The target is a carrier domain-containing protein from Colwelliaceae.

Target sequence, possibly one domain of the protein: MTSVQSSEQVSAQTTAQLIKLLIAIIPNYDESFWHAETELFGAIAEFDSMTLVTLIGEMEESFDITLDDDDISAENFASVASLTELVLERS

Starting nanobody, numbered sequentially rather than by an antibody scheme: QVQLQESGGGLVQAGGSLRLSCAVSGIIFSKTGMYWYRQAPGKQRELVAIIASKGLILYADSAKGRFTISRDNTKNTVYLQMDNLKPEDTAVYYCNARHDRRQYWGQGTQVTVSS

This is the structural model for those sequences.
């Protein structure tokens, strides 16, 4: 018997894990604030230089990926959805 | 071999300005995000500013409005323009590059702000 995860299941798991990281890094908001469309860079004041560096490190560790320098962009860090896409592209 | 070398530090009176430079070799600079950190005596090293290769710029709260990060890809150099300096800005300033989960550090340049 072989189990194969669908792309929807992997995306949802990735989004959920990203939200867990964001809750820990930005404790100003509770879980109900965070969802797949939540905006980040340019939308919340707590997203500063330290938040960015911390998030990069936690993403690399949690998902066992490497983010290239070109991955660090306003587009990729604009929302939970864009971060999910970035993680899936690097997985 | 990646090498980062800071310069431009020194002694300055409060309210003054300094421009720090970090020359980078051994890496494709135009595709490398650059970071400025500082460490004051007895304190933990803190991030001051980021300039990503695709132009994202972020500052620490302590730097906003006073410091400006920039880069010149033709000279493989990142800059930190520091204006309206205060004694609490006294620290060793480090440039940093991150590549393939590794961090590369310069040796640092001392900035001392007298009152």
């Amino acid at each position: 018997m072989t189990s194969v995860q669908s792309s929807e299941q992997v995306s949802a798991q990735t989004t959920a894990q990203l939200i867990k990281l964001l809750i820990a890094i930005i404790p100003n908001y509770d879980e109900s604030f965070w969802h797949a469309e939540t905006e980040l860079f340019g939308a919340i004041a707590e997203f500063d230089s330290m938040t960015l560096v911390t998030l990069i490190g936690e993403m690399e560790e949690s998902f066992d990926i490497t983010l290239d320098d070109d991955d660090i962009s306003a587009e990729n860090f604009a929302s939970v959805a864009s971060l999910t896409e970035l993680v899936l592209e690097r997985s | 071999q990646v090498q980062l070398q800071e310069s431009g530090g020194g002694l300055v009176q409060a309210g003054g300005s300094l421009r720090l430079s970090c020359a980078v070799s051994g890496i494709i600079f135009s595709k490398t995000g650059m970071y400025w950190y500082r460490q004051a005596p007895g304190k933990q090293r803190e991030l001051v500013a980021i300039i990503a290769s695709k132009g994202l710029i972020l500052y620490a709260d302590s730097a906003k409005g006073r410091f400006t990060i920039s880069r010149d890809n033709t000279k493989n150099t990142v800059y930190l323009q520091m204006d309206n300096l205060k004694p609490e800005d006294t620290a060793v300033y480090y440039c940093n590059a991150r590549h393939d989960r590794r961090q590369y550090w310069g040796q640092g340049t001392q900035v001392t702000v007298s009152s």

All structures here are models, and every effect on binding is a computed estimate that has not been tested by experiment.

The first candidate put arginine in place of Tyr59 in the nanobody's CDR2, and predicted affinity fell. The tyrosine had only grazed the target's Asp48 and Ser49, yet the variant could not be placed reliably on the target. Such light contacts do not explain the loss. The starting design remained the baseline.

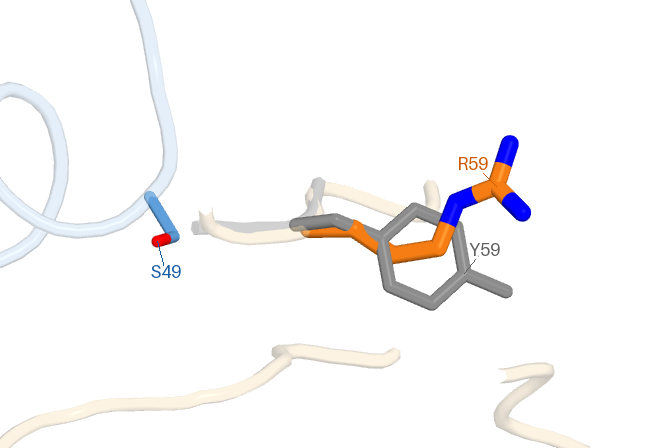
Arginine in place of Tyr59, overlaid on the baseline pose near Ser49, with the old side chain gray, the new one orange and target residues blue. The close-ups each come from a single predicted structure, whose polar contacts are dashed; the discussion ignores those that don't recur across predictions.

Three CDR3 changes came together: tyrosine in place of both Arg98 and Arg101, and lysine in place of Asp100. They were predicted to destabilize the complex greatly. Arg98 had formed a salt bridge with the target's Glu60, while Arg101 lay against that glutamate and hydrogen-bonded to Thr66 and the Ile65 backbone. Asp100 had only brushed Thr66. No dependable pose emerged. Removing two positive charges beside an acidic residue is a plausible cause, although the changes cannot be separated.

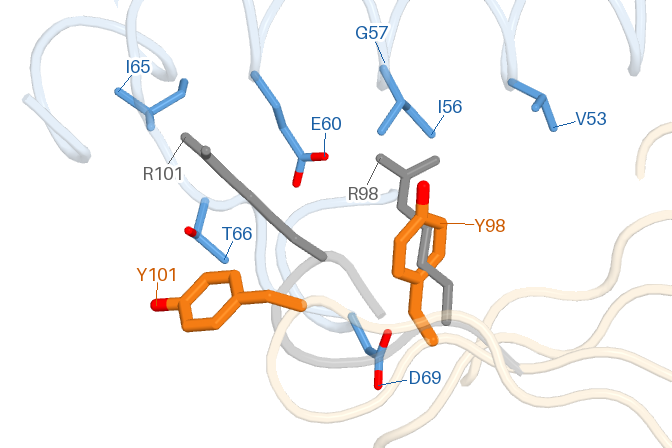
Tyrosines in place of Arg98 and Arg101, overlaid on the baseline pose near target Glu60, Ile65 and Thr66.

With histidine in place of Leu56 in CDR2, predicted affinity held about level. Leucine had rested on the target's Phe41 and Ser73, and the more polar histidine kept only Ser73. The pose shifted: the nanobody's Tyr35 and Ile50 lost contacts, while its Tyr37 reached target Met50 and its Ala52 reached Asp69 and Asp70. Gains and losses apparently cancelled, and the baseline stayed.

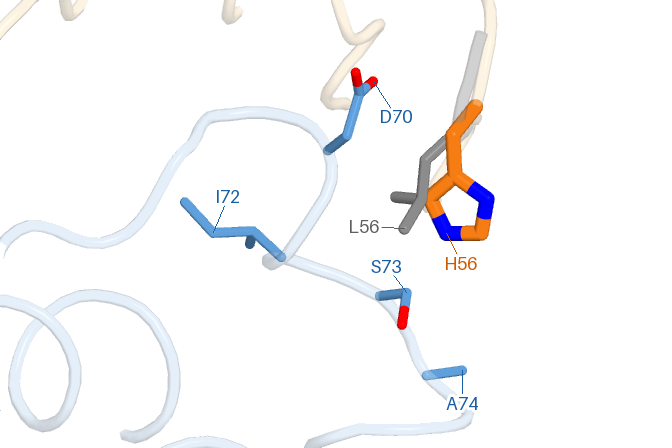
Histidine in place of Leu56 near target Ile72, Ser73 and Ala74, with the old binder overlaid on the new pose.

Leucine in place of Arg98 sent predicted affinity sharply down. The variant had no well-defined pose. Leucine can offer neither charge nor hydrogen bonds through its side chain, so this single change suggested that the salt bridge to the target's Glu60 mattered.

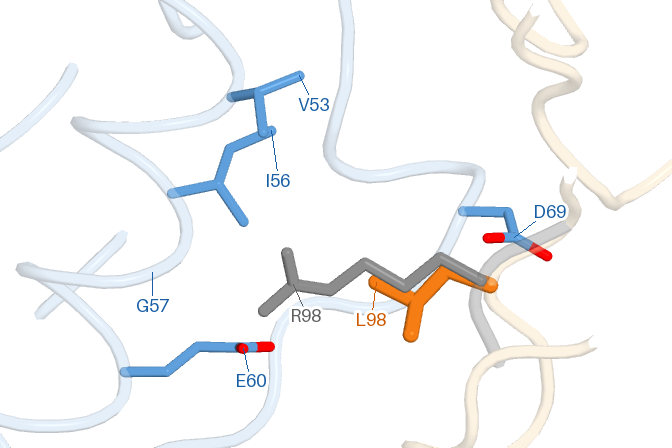
Leucine in place of Arg98, overlaid on the baseline pose near target Ile56, Glu60 and Asp69.

Another candidate combined threonine in place of Ser53 in CDR2, glutamine in place of Arg98 and lysine in place of Arg101. A large destabilization was predicted. Ser53 had hydrogen-bonded to the target's Asp70 and the Asp69 backbone. Threonine keeps the hydroxyl and lysine the charge, but glutamine cannot form a salt bridge with Glu60. That alone might account for the uncertain pose, so little was learned about the two conservative changes.

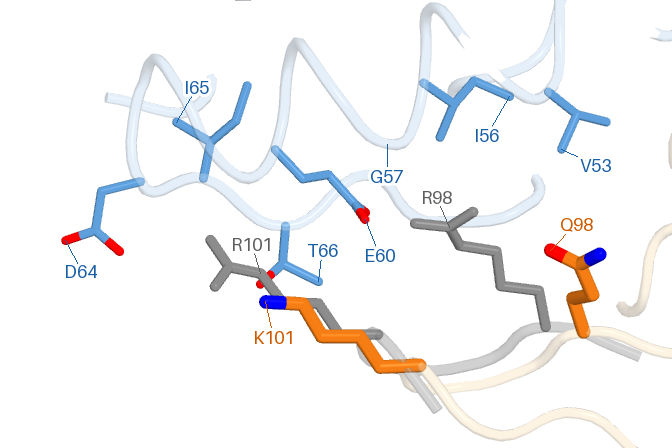
Glutamine in place of Arg98 and lysine in place of Arg101, near target Glu60, Asp64 and Thr66.

Predicted affinity dropped with glutamate in place of Lys31 in CDR1. The lysine had sat at the fringe of the target's Asp69 and Asp70, and the variant found no convincing pose. Charges act at a distance, so repulsion from those aspartates could matter even without close contact.

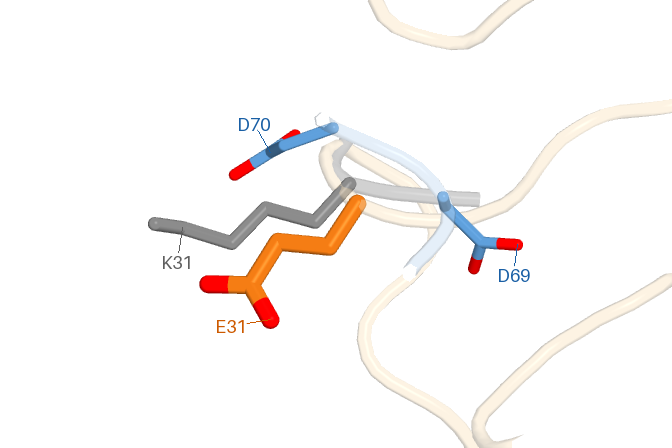
Glutamate in place of Lys31, overlaid on the baseline pose near target Asp69 and Asp70.

Leucine in place of Ser53, tryptophan in place of Leu58 and isoleucine in place of Arg101 were together predicted to destabilize the complex severely. The side chains at 53 and 101 could no longer make hydrogen bonds. Leu58, in CDR2, had fitted against the target's Phe41, Asp48, Ser49 and Leu52, where tryptophan may have been too bulky. Without a trustworthy pose, no one change could be blamed.

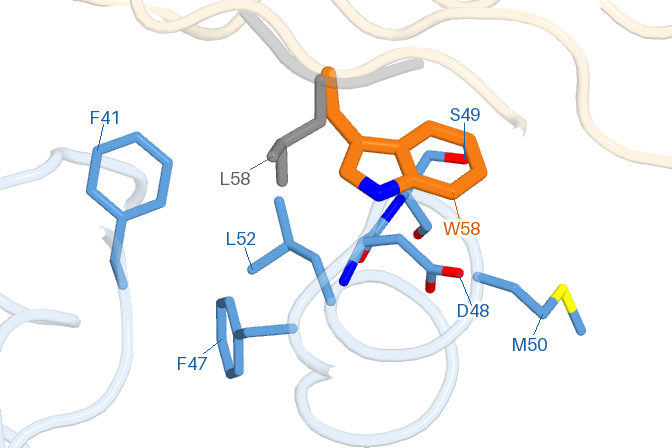
Tryptophan in place of Leu58, overlaid on the baseline pose near target Phe41, Asp48, Ser49 and Leu52.

Next came asparagine in place of Lys31, lysine in place of Gly33 and threonine in place of Tyr59, and predicted affinity fell steeply. All three original residues had touched the target only lightly, and the variant's placement was unresolved. Gly33, in CDR1, lay beside the target's Asp69, perhaps with no room for a long side chain, though this candidate did not isolate that effect.

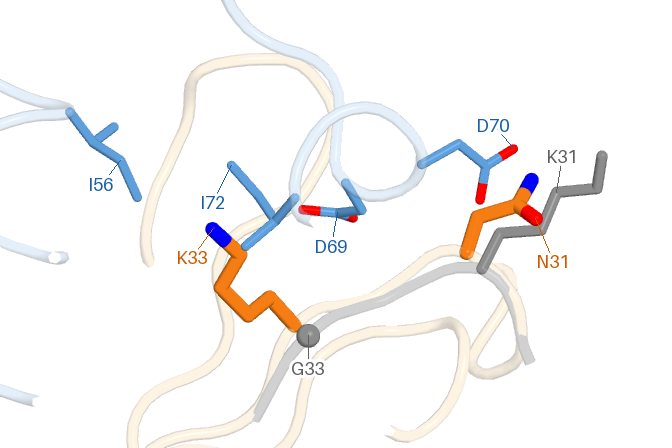
Asparagine in place of Lys31 and lysine in place of Gly33, overlaid on the baseline pose near target Asp69, Asp70 and Ile72.

Tryptophan in place of Leu56 was predicted to stabilize the complex. It kept leucine's contacts with the target's Phe41 and Ser73 and added Leu52, Ile72 and Ala74. The broad indole ring probably covered this largely nonpolar patch more fully than leucine or histidine, outweighing the packing lost by the nanobody's Ile50 and Ala52. This candidate became the baseline.

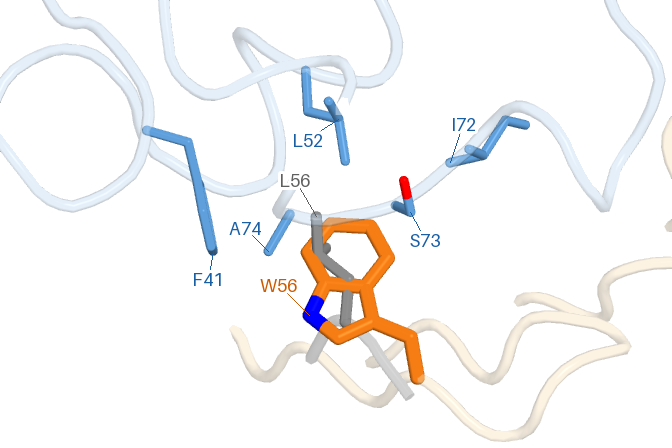
Tryptophan in place of Leu56, with target Phe41, Leu52, Ile72, Ser73 and Ala74.

On that baseline, alanine in place of Lys54, phenylalanine in place of Trp56 and tyrosine in place of Arg101 lowered predicted affinity greatly. Lys54, in CDR2, had leaned on the target's Asp70, and Arg101 now had salt bridges with Glu61 and Asp64. The candidate gave up two positive charges and shrank the ring at 56. Any of these could have contributed to its lack of a settled pose.

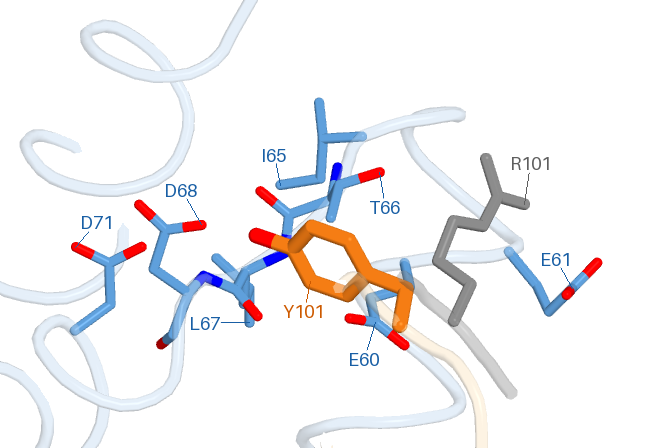
Tyrosine in place of Arg101, overlaid on the baseline pose near target Glu60, Glu61 and Thr66.

Strong destabilization was predicted for phenylalanine in place of Tyr35 in CDR1, proline in place of Ser53 and threonine in place of Tyr59. Tyr35 had packed against the target's Val53, and Tyr59 had skimmed Ser49. Ser53 had hydrogen-bonded to Asp69 and Asp70, using its backbone as well for Asp69. Proline lacks both a hydroxyl and a backbone NH, making it a likely but unproven cause of the poorly defined pose.

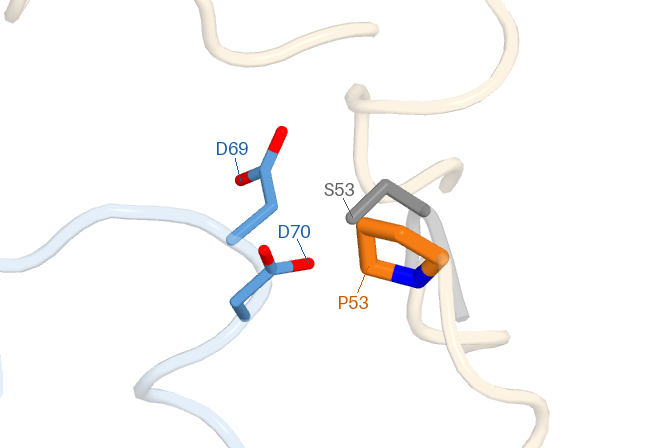
Proline in place of Ser53, near target Asp69 and Asp70.

With threonine in place of Ile28 and serine in place of Thr32 in CDR1, plus phenylalanine in place of Ala52 in CDR2, predicted affinity rose sharply. Position 28 made no steady target contact before or after, and position 32 still just grazed Asp69. Whereas alanine had scarcely reached the target's Asp69 and Ile72, phenylalanine packed against both, and against Leu52 and Ile56. The nanobody's Lys31 also gained a salt bridge with Asp70, and its Ser53 a hydrogen bond to that residue's backbone. Filling a hydrophobic space seems the likeliest explanation, but phenylalanine was never tried alone. All three changes entered the baseline.

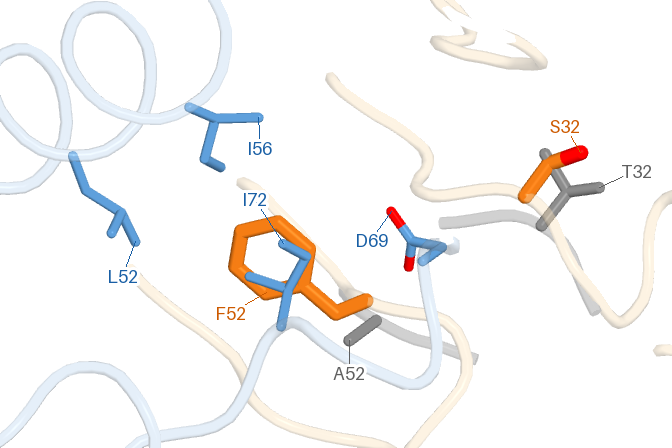
Phenylalanine in place of Ala52 and serine in place of Thr32, with target Leu52, Ile56, Asp69 and Ile72.

Glutamate in place of Gly33 was predicted to destabilize this complex substantially. Glycine's backbone had hydrogen-bonded to the target's Asp69, whereas glutamate lay against Ile72. The nanobody also lost the Lys31 salt bridge, the Phe52 contact with Asp69 and the Ser53 backbone bond. Added bulk, probably compounded by negative charge, seemed to disrupt the network around the two aspartates.

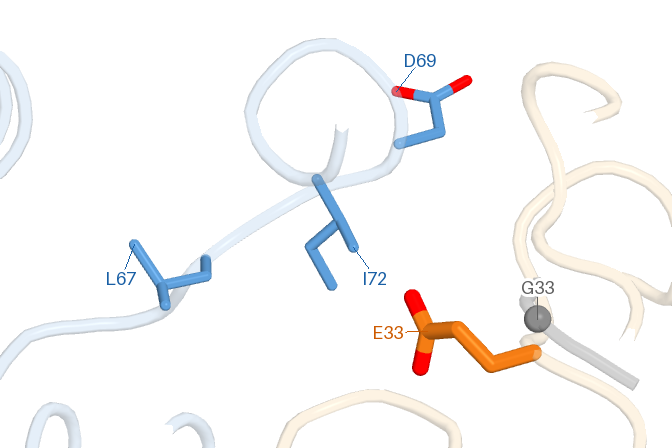
Glutamate in place of Gly33, near target Leu67, Asp69 and Ile72.

Tyrosine in place of Arg101, now on its own, produced a large fall in predicted affinity. The ring still touched the target's Glu60 and Thr66, but the salt bridges to Glu61 and Asp64 disappeared, along with the Ile65 contact and a hydrogen bond to the Glu60 backbone. Packing on target Val53 and Ile56 was lost too. A neutral ring apparently could not replace arginine among these acids.

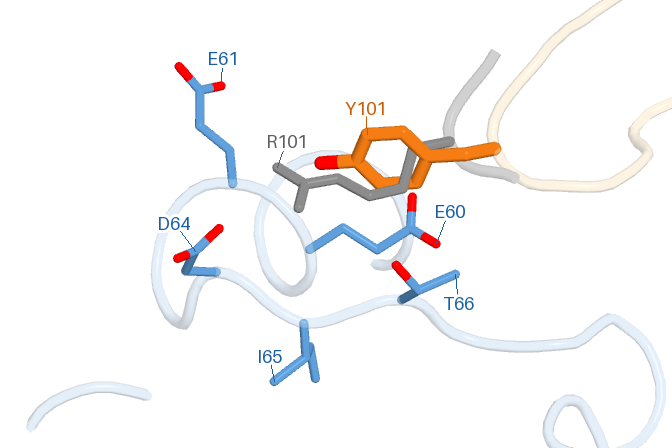
Tyrosine in place of Arg101, with target Glu60, Glu61, Asp64, Ile65 and Thr66.

Predicted affinity also plunged with valine in place of Trp56, and no credible pose remained. Valine is hydrophobic, but it was presumably too short to span the target patch from Phe41 to Ala74.

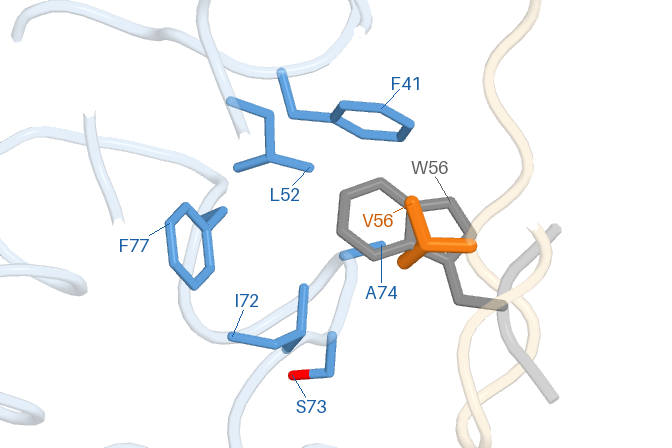
Valine in place of Trp56, near target Phe41, Leu52, Ile72 and Ala74.

Tyrosine in place of Arg98 was predicted to destabilize the complex markedly. In this baseline, arginine formed salt bridges with the target's Glu60 and Asp69, hydrogen-bonded to the Leu67 backbone and rested on Ile56. Tyrosine retained only Glu60, through packing and a hydrogen bond. As with leucine, the missing charge was the probable cost.

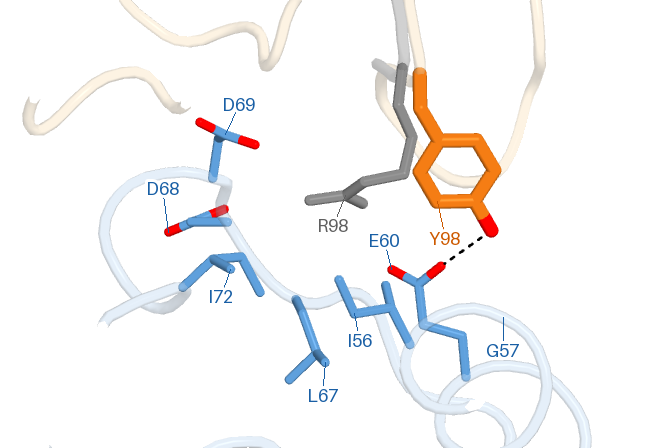
Tyrosine in place of Arg98, with target Ile56, Glu60, Leu67 and Asp69.

The best design overall carried Thr28, Ser32, Phe52 and Trp56. Its predicted affinity was far above that of the start, and its interface was modeled with confidence.

Final sequence: QVQLQESGGGLVQAGGSLRLSCAVSGITFSKSGMYWYRQAPGKQRELVAIIFSKGWILYADSAKGRFTISRDNTKNTVYLQMDNLKPEDTAVYYCNARHDRRQYWGQGTQVTVSS

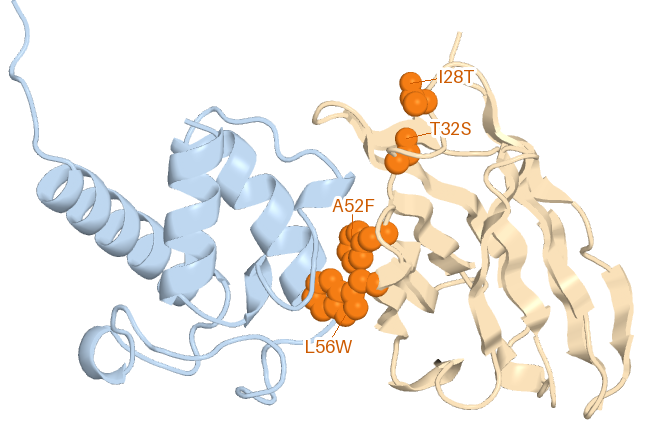
The final complex, with the target pale blue, the nanobody pale orange and side chains that differ from the start as orange spheres.

The predictions favor a binder that covers this target's hydrophobic patch and meets the neighboring acids with positive charge. Tryptophan suits nanobody position 56, over target Phe41, Leu52, Ile72 and Ala74. Phenylalanine at 52, against target Leu52, Ile56 and Ile72, appears to suit as well, though it arrived with two other changes. The nanobody's Tyr35, Leu47 and Leu58 supply further packing.

Arginine is favored at 98, facing target Glu60 and Asp69, and at 101, facing Glu61 and Asp64. Around target Asp69 and Asp70, the models support keeping the nanobody's Lys31, Gly33, Ser53 and Lys54, although the last two were changed only in combinations. They argue against neutral replacements for either arginine, acidic residues at 31 or 33, a small side chain at 56, and arginine at 59.